A surface crowded with both acidic and basic side chains is awkward to bind: water already suits it well, and a binder must replace that water with groups of matching charge and shape. Such is the site here, on a DUF2007 domain-containing protein from Streptosporangiales.

Target: MDAIMMLGWLLEHDVNALIRVDAERGGIRPWTFHASGGPQDDRWTVRADAYSAEECLQQVRKALRAHGLDLPEQGS

Starting nanobody: QVQLVESGGGLVQAGGSLRLSCAASGSTSSISWNGWYRQAPGKERELVAAIVTRDGETYYADSVKGRFTISRDNAKNTVYLQMNSLKPEDTAVYYCAAILRGSLRRYWGQGTQVTVSS

In silico complex, binder last:
């Protein structure tokens, strides 16, 4: 699953999300994922920071699953 | 809708063991994820362990890895947290939680107190 498809899936499930790269942080995990969701009375957040885009997406999938969001497999 | 009821909390000496249970009722076939959280006085509620229903994959907080085990009995719609080698730092109210497939709302139990004395 690429990042755009992942963001689309999250949108469909009422999750606010961003994937960001900060070129000025090149040596300090420049790839960041943020997500938040849930009802107003039970909000949750997750964050991952990584050195590469691939590492970031792997950490994102793991963090989301730990908090109950089971992303579809790639190509599904 | 699901309802969750925890049991098994209590007072235990450091080094001891305790097993928490979380019985689910209602739309239990739709449960896609179960988790255990804990909240100590003056601290934020933290995720301790989680299990994904689809493939049984588990997650543990670093502070409990190797000591706690989450498991699920699908026939009984019950999730367990086996807590071994307990420390005073594990003292907290433990909450079970569930998420239903297609929703992001967490359903919470009422909580059960675990107190670990030295």

All structures are modelled, and all effects on binding are computed from them rather than measured. Each variant is made from the incumbent, the best design so far. Numbering is sequential along each chain, and residues belong to the nanobody unless marked as the target's.

## Variant 1

D55->G removes an acidic side chain from CDR2. The starting design cannot be placed reliably on the target, so D55 has no known partners. Predicted binding is reduced. The variant is just as hard to place, leaving no contacts to explain why.

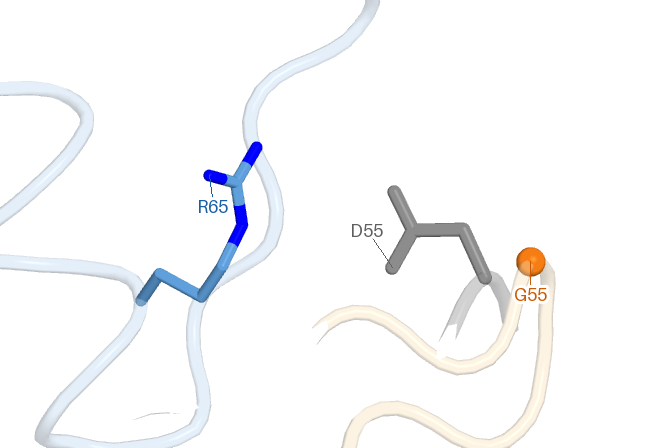
D55->G near target R65, with the old side chain gray, the new one orange and target residues blue. In every panel, a dashed line is a polar contact in that particular model; only those that persist from model to model count as bonds in the text.

## Variant 2

Y59->N in CDR2 accompanies I99->Y in CDR3, again without known contacts. The pair is predicted to bind worse. Its placement is uncertain too, and the starting design stays.

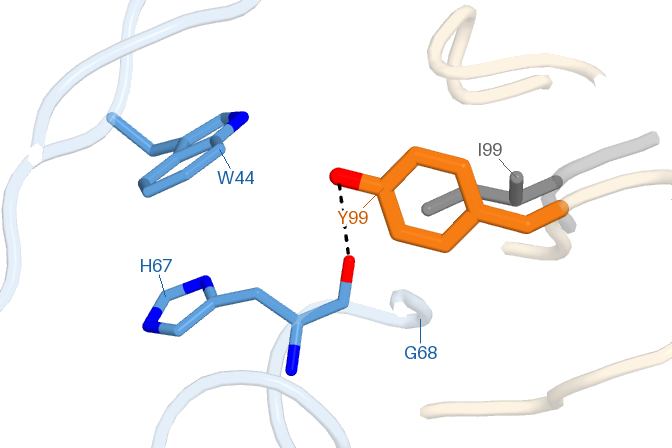
I99->Y near target W44, H67 and G68.

## Variant 3

W33->R puts a positive charge in CDR1, while L104->I reshapes a hydrophobic CDR3 residue. Neither original has assignable partners. Predicted binding is greatly improved, and this becomes the incumbent.

A defined complex emerges. R33 forms a salt bridge with target D70, hydrogen-bonds to the backbone of target R65 and lies against target G68. These contacts probably outweigh repulsion from the side chain of target R65. I104 rests on target G38 and P39. This comparison cannot divide the credit.

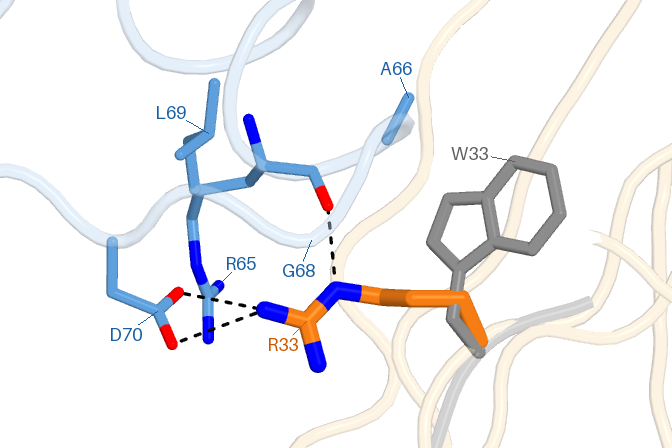
W33->R near target R65, G68 and D70, with the earlier binder superimposed on the variant.

## Variant 4

D55->Y replaces a salt-bridge partner of target R65, and I99->Y enlarges a residue touching target H67. The variant is far inferior by the score and has no dependable placement. Losing the charge pair is a plausible cause, though neither mutation is isolated.

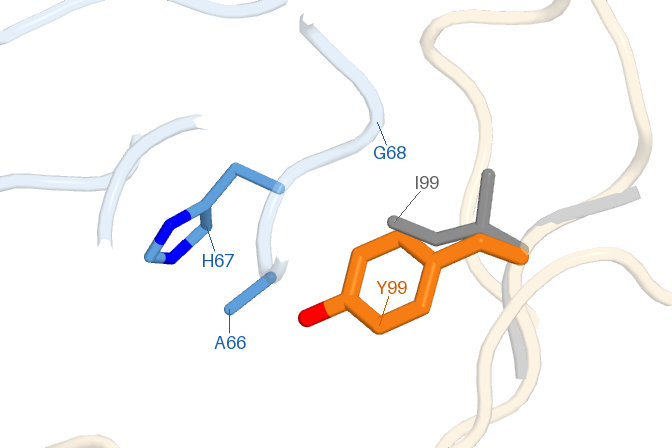
I99->Y overlaid on the earlier complex, near target A66, H67 and G68.

## Variant 5

V52->I adds bulk against target R65, and Y59->D replaces a ring lying across target K62, A63 and A66. Predicted binding falls sharply, and the interface becomes uncertain. Crowding at 52 or lost helix coverage at 59 could be responsible.

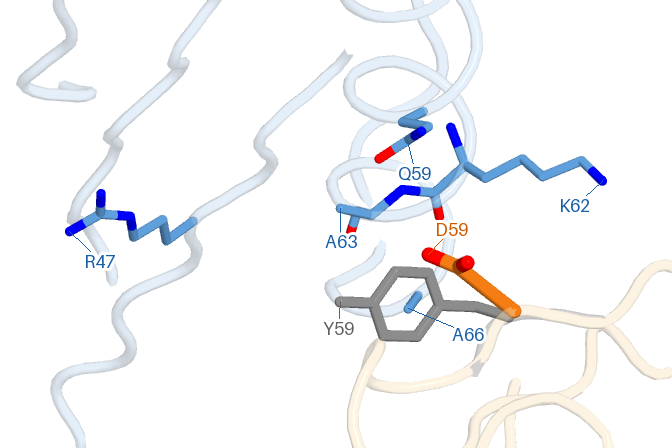
Y59->D overlaid on the earlier complex, near target K62, A63 and A66.

## Variant 6

R33->K keeps the charge of the residue linking target D70 and the backbone of target R65. It is predicted to bind much worse, with no settled orientation. Charge alone seems insufficient: lysine lacks arginine's broad, flat array of hydrogen-bond donors.

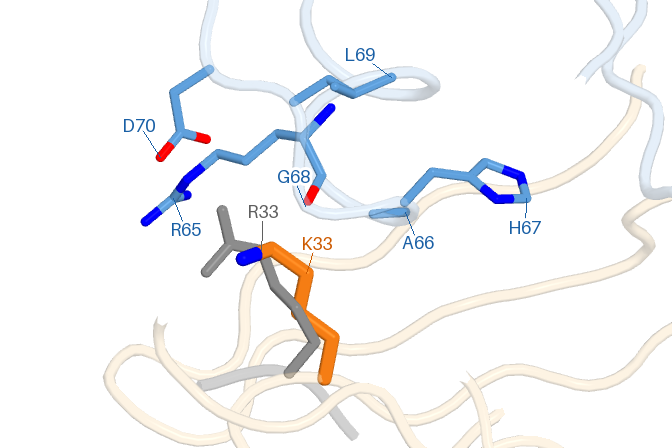
R33->K near target R65, G68 and D70.

## Variant 7

R33->W returns that same linking residue to tryptophan, keeping I104. Predicted binding is greatly reduced, and the defined complex disappears. I104 therefore appears unable to sustain the earlier gain without R33.

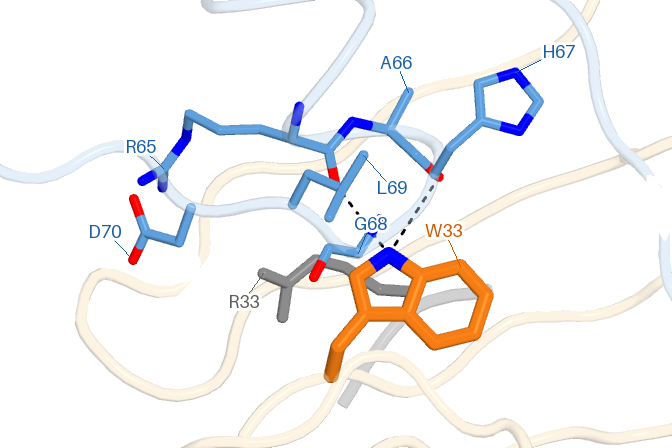
R33->W near target R65, G68 and D70.

## Variant 8

R33->Y exchanges the partner of target D70 for a phenol, while A50->V enlarges a CDR2 residue touching target A66. This variant is far inferior by the score and cannot be placed reliably. Losing arginine may suffice to explain it, so valine's effect is unknown.

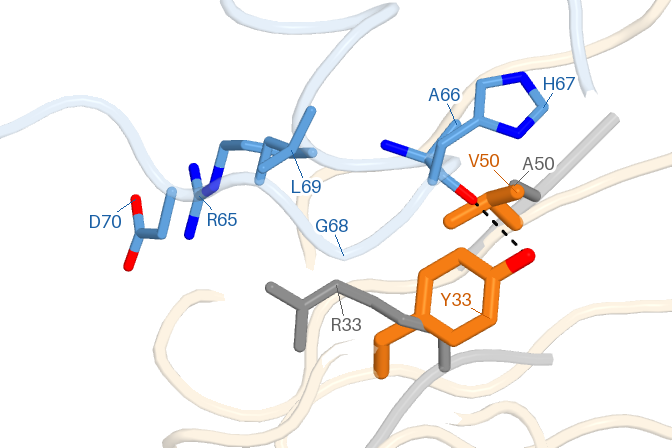
R33->Y and A50->V near target R65, A66 and D70.

## Variant 9

R33->H shortens the residue reaching target D70, and R54->A removes a CDR2 positive charge near target R65. Predicted binding is reduced.

H33 keeps the backbone hydrogen bond and the contact with target G68, but loses the salt bridge. Elsewhere, E57 shifts its packing from target K62 to target R65, and D62 leaves both its partner, target R29, and the like-charged target D49. The lost salt bridges probably outweigh any relief from repulsion.

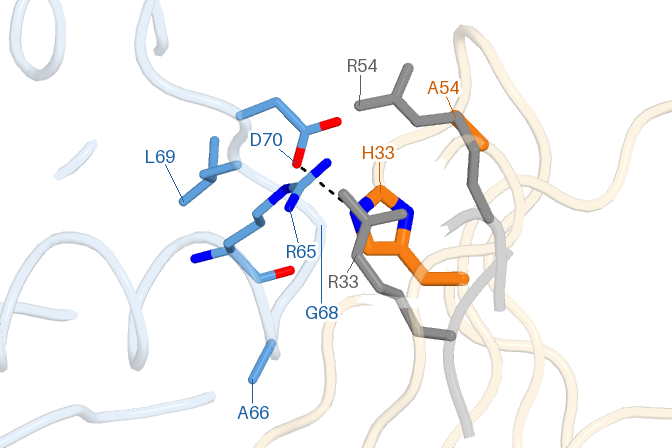
R33->H and R54->A near target R65, G68 and D70.

## Variant 10

R106->H alters a CDR3 residue that pairs with target D42, hydrogen-bonds to the backbone of target D42 and R43, and touches target W44. The variant is predicted to bind much worse. No trustworthy interface remains, suggesting that the shorter, mostly neutral histidine holds this loop poorly.

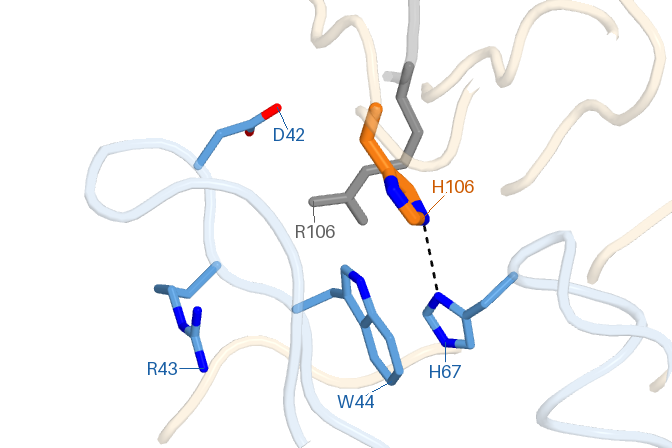
R106->H near target D42, R43 and W44.

## Variant 11

R54->D reverses a positive charge close to target R65. Predicted binding is improved, and the mutation is carried forward.

D54 makes no persistent contact, so the likely benefit is relief from repulsion. Elsewhere, Y59 trades target A66 for target Q59, which also gains hydrogen bonds with the nanobody's K65 and Y60 backbone.

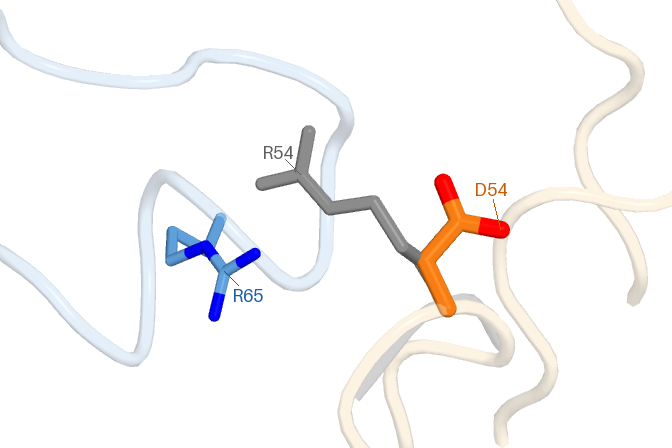
R54->D near target R65.

## Variant 12

T53->I changes a CDR2 residue with no consistent partner, and I99->Y changes one resting on target H67. The pair is superior by the score and becomes the incumbent.

Y99 both touches and hydrogen-bonds to target H67, while framework Y37 switches from hydrogen bonding to packing there. I104 leaves target G38, and I53 finds no lasting contact. Y99 is the likelier contributor, but is not isolated, and it fared poorly in two earlier combinations.

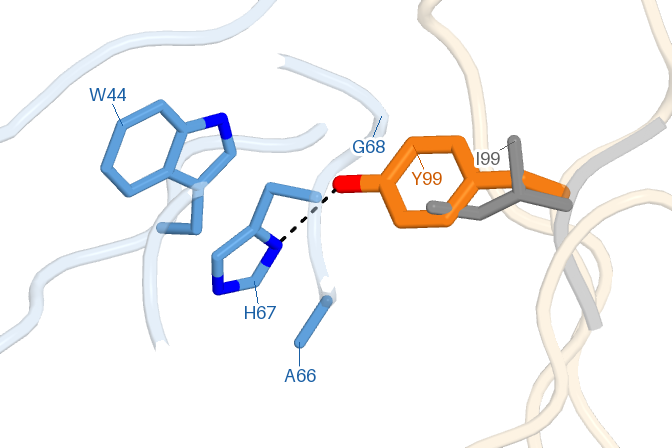
I99->Y near target W44, A66 and H67.

## Variant 13

I104->Y enlarges the residue on target P39, and R106->K changes the base gripping target D42. Predicted binding drops steeply, leaving no clear binding mode. The ring may be too bulky, or lysine may miss arginine's hydrogen bonds.

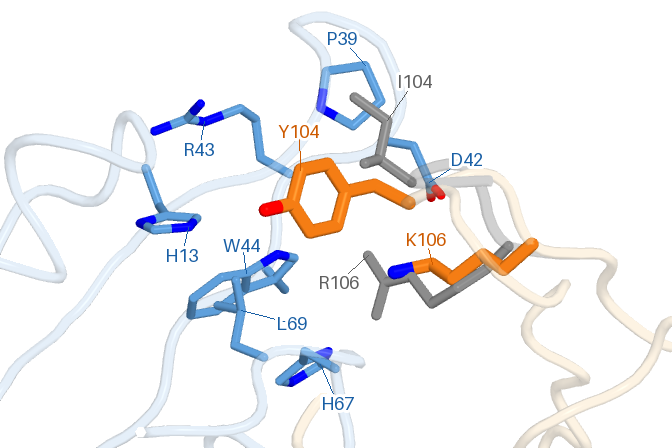
I104->Y and R106->K overlaid on the earlier complex, near target P39, D42 and R43.

## Variant 14

D55->Y removes an acid paired with target R65, while Y99->R replaces the ring on target H67. The result is far inferior by the score, with an unresolved interface. Either loss could matter, and every variant lacking D55 has fared worse.

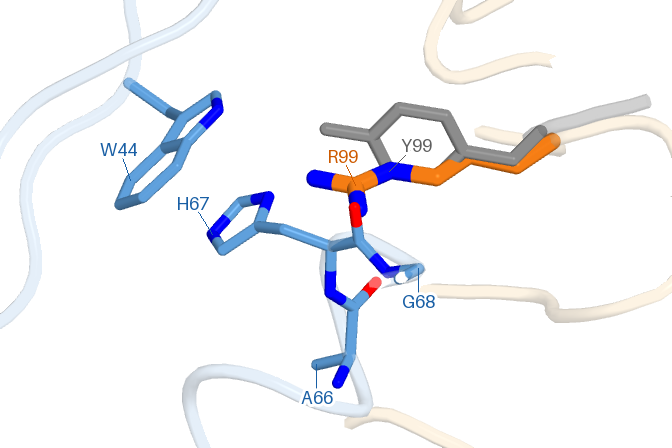
Y99->R overlaid on the earlier complex, near target W44 and H67.

## Variant 15

R106->H is applied to the current incumbent, where arginine still holds target D42 and the backbone of target R43. Predicted binding is reduced.

This time the complex stays defined: H106 hydrogen-bonds to target D42 and touches target W44, while L47 meets target H67. These apparently cannot replace the salt bridge and the bonds to the target's backbone.

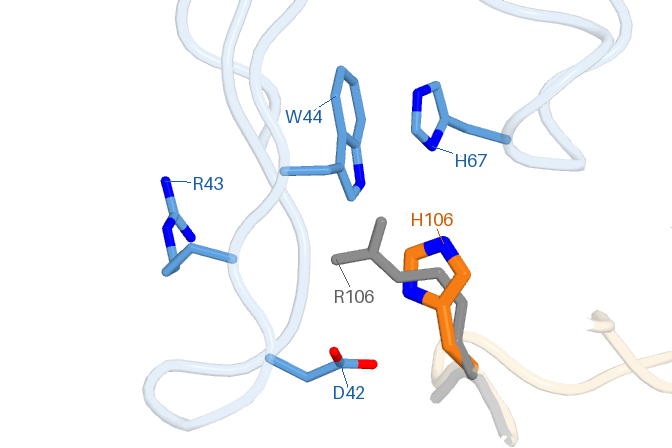
R106->H near target D42, W44 and H67.

## Variant 16

R106->V puts a small hydrophobic group in place of the partner of target D42. The variant is predicted to bind far worse, and its position is uncertain. Valine's side chain offers neither charge nor hydrogen bonds, which probably leaves the loop unanchored.

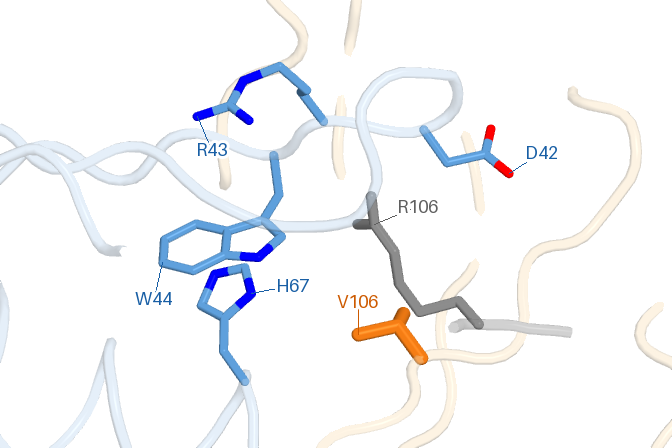
R106->V near target D42, R43 and W44.

## Variant 17

Y59->F removes the hydroxyl from the ring on target K62 and A63, and Y99->W enlarges the ring bonded to target H67. Predicted binding is greatly reduced.

F59 additionally reaches target A66. W99 touches target W44, H67 and G68, but hydrogen-bonds to the backbone of target A66 instead of the histidine. L47 replaces Y37 against target H67, and R106 loses its packing against target D42. The larger ring may disturb its neighbours, though the contacts do not clearly explain so large a loss.

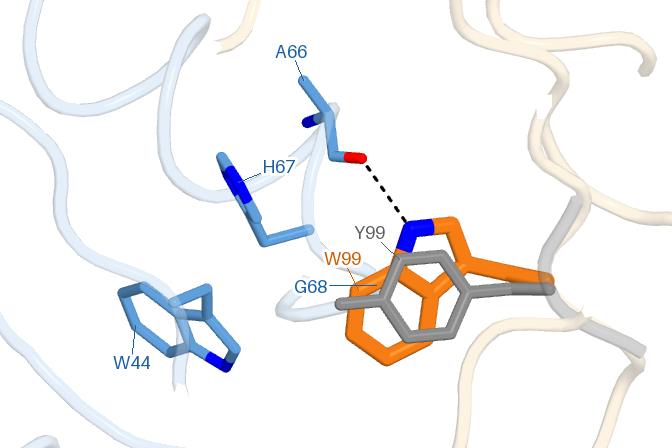
Y99->W near target W44, A66, H67 and G68.

## What the predictions favor

The best design is variant 12, carrying W33->R, T53->I, R54->D, I99->Y and L104->I. It is predicted to bind far better than the start.

Final nanobody: QVQLVESGGGLVQAGGSLRLSCAASGSTSSISRNGWYRQAPGKERELVAAIVIDDGETYYADSVKGRFTISRDNAKNTVYLQMNSLKPEDTAVYYCAAYLRGSIRRYWGQGTQVTVSS

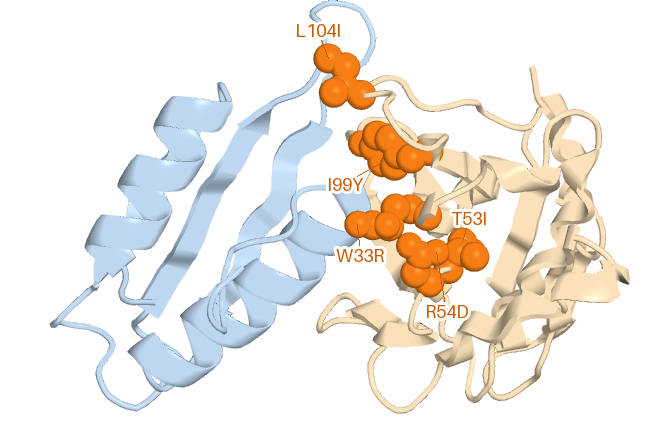
The final complex, with the target pale blue, the nanobody pale orange and side chains that differ from the start as orange spheres.

The predictions favor two arginines that each engage an acid and nearby backbone: R33 at target D70 and R106 at target D42. Single mutations support both.

In the modelled complex, acids face the target's basic helix, with D55 pairing with target R65 and E57 with target R61 and R65. A50, V52 and Y59 cover that helix, while Y37 and Y99 meet target H67. Along the target's acidic loop, I104 touches target P39, R105 pairs with target D41, and framework W108 hydrogen-bonds to target D42.

The results argue against replacing either anchoring arginine, and favor aspartate over arginine at 54. Less certainly, they favor keeping the acid at 55 and the tyrosines at 59 and 99, and avoiding extra bulk at 50, 52 and 104.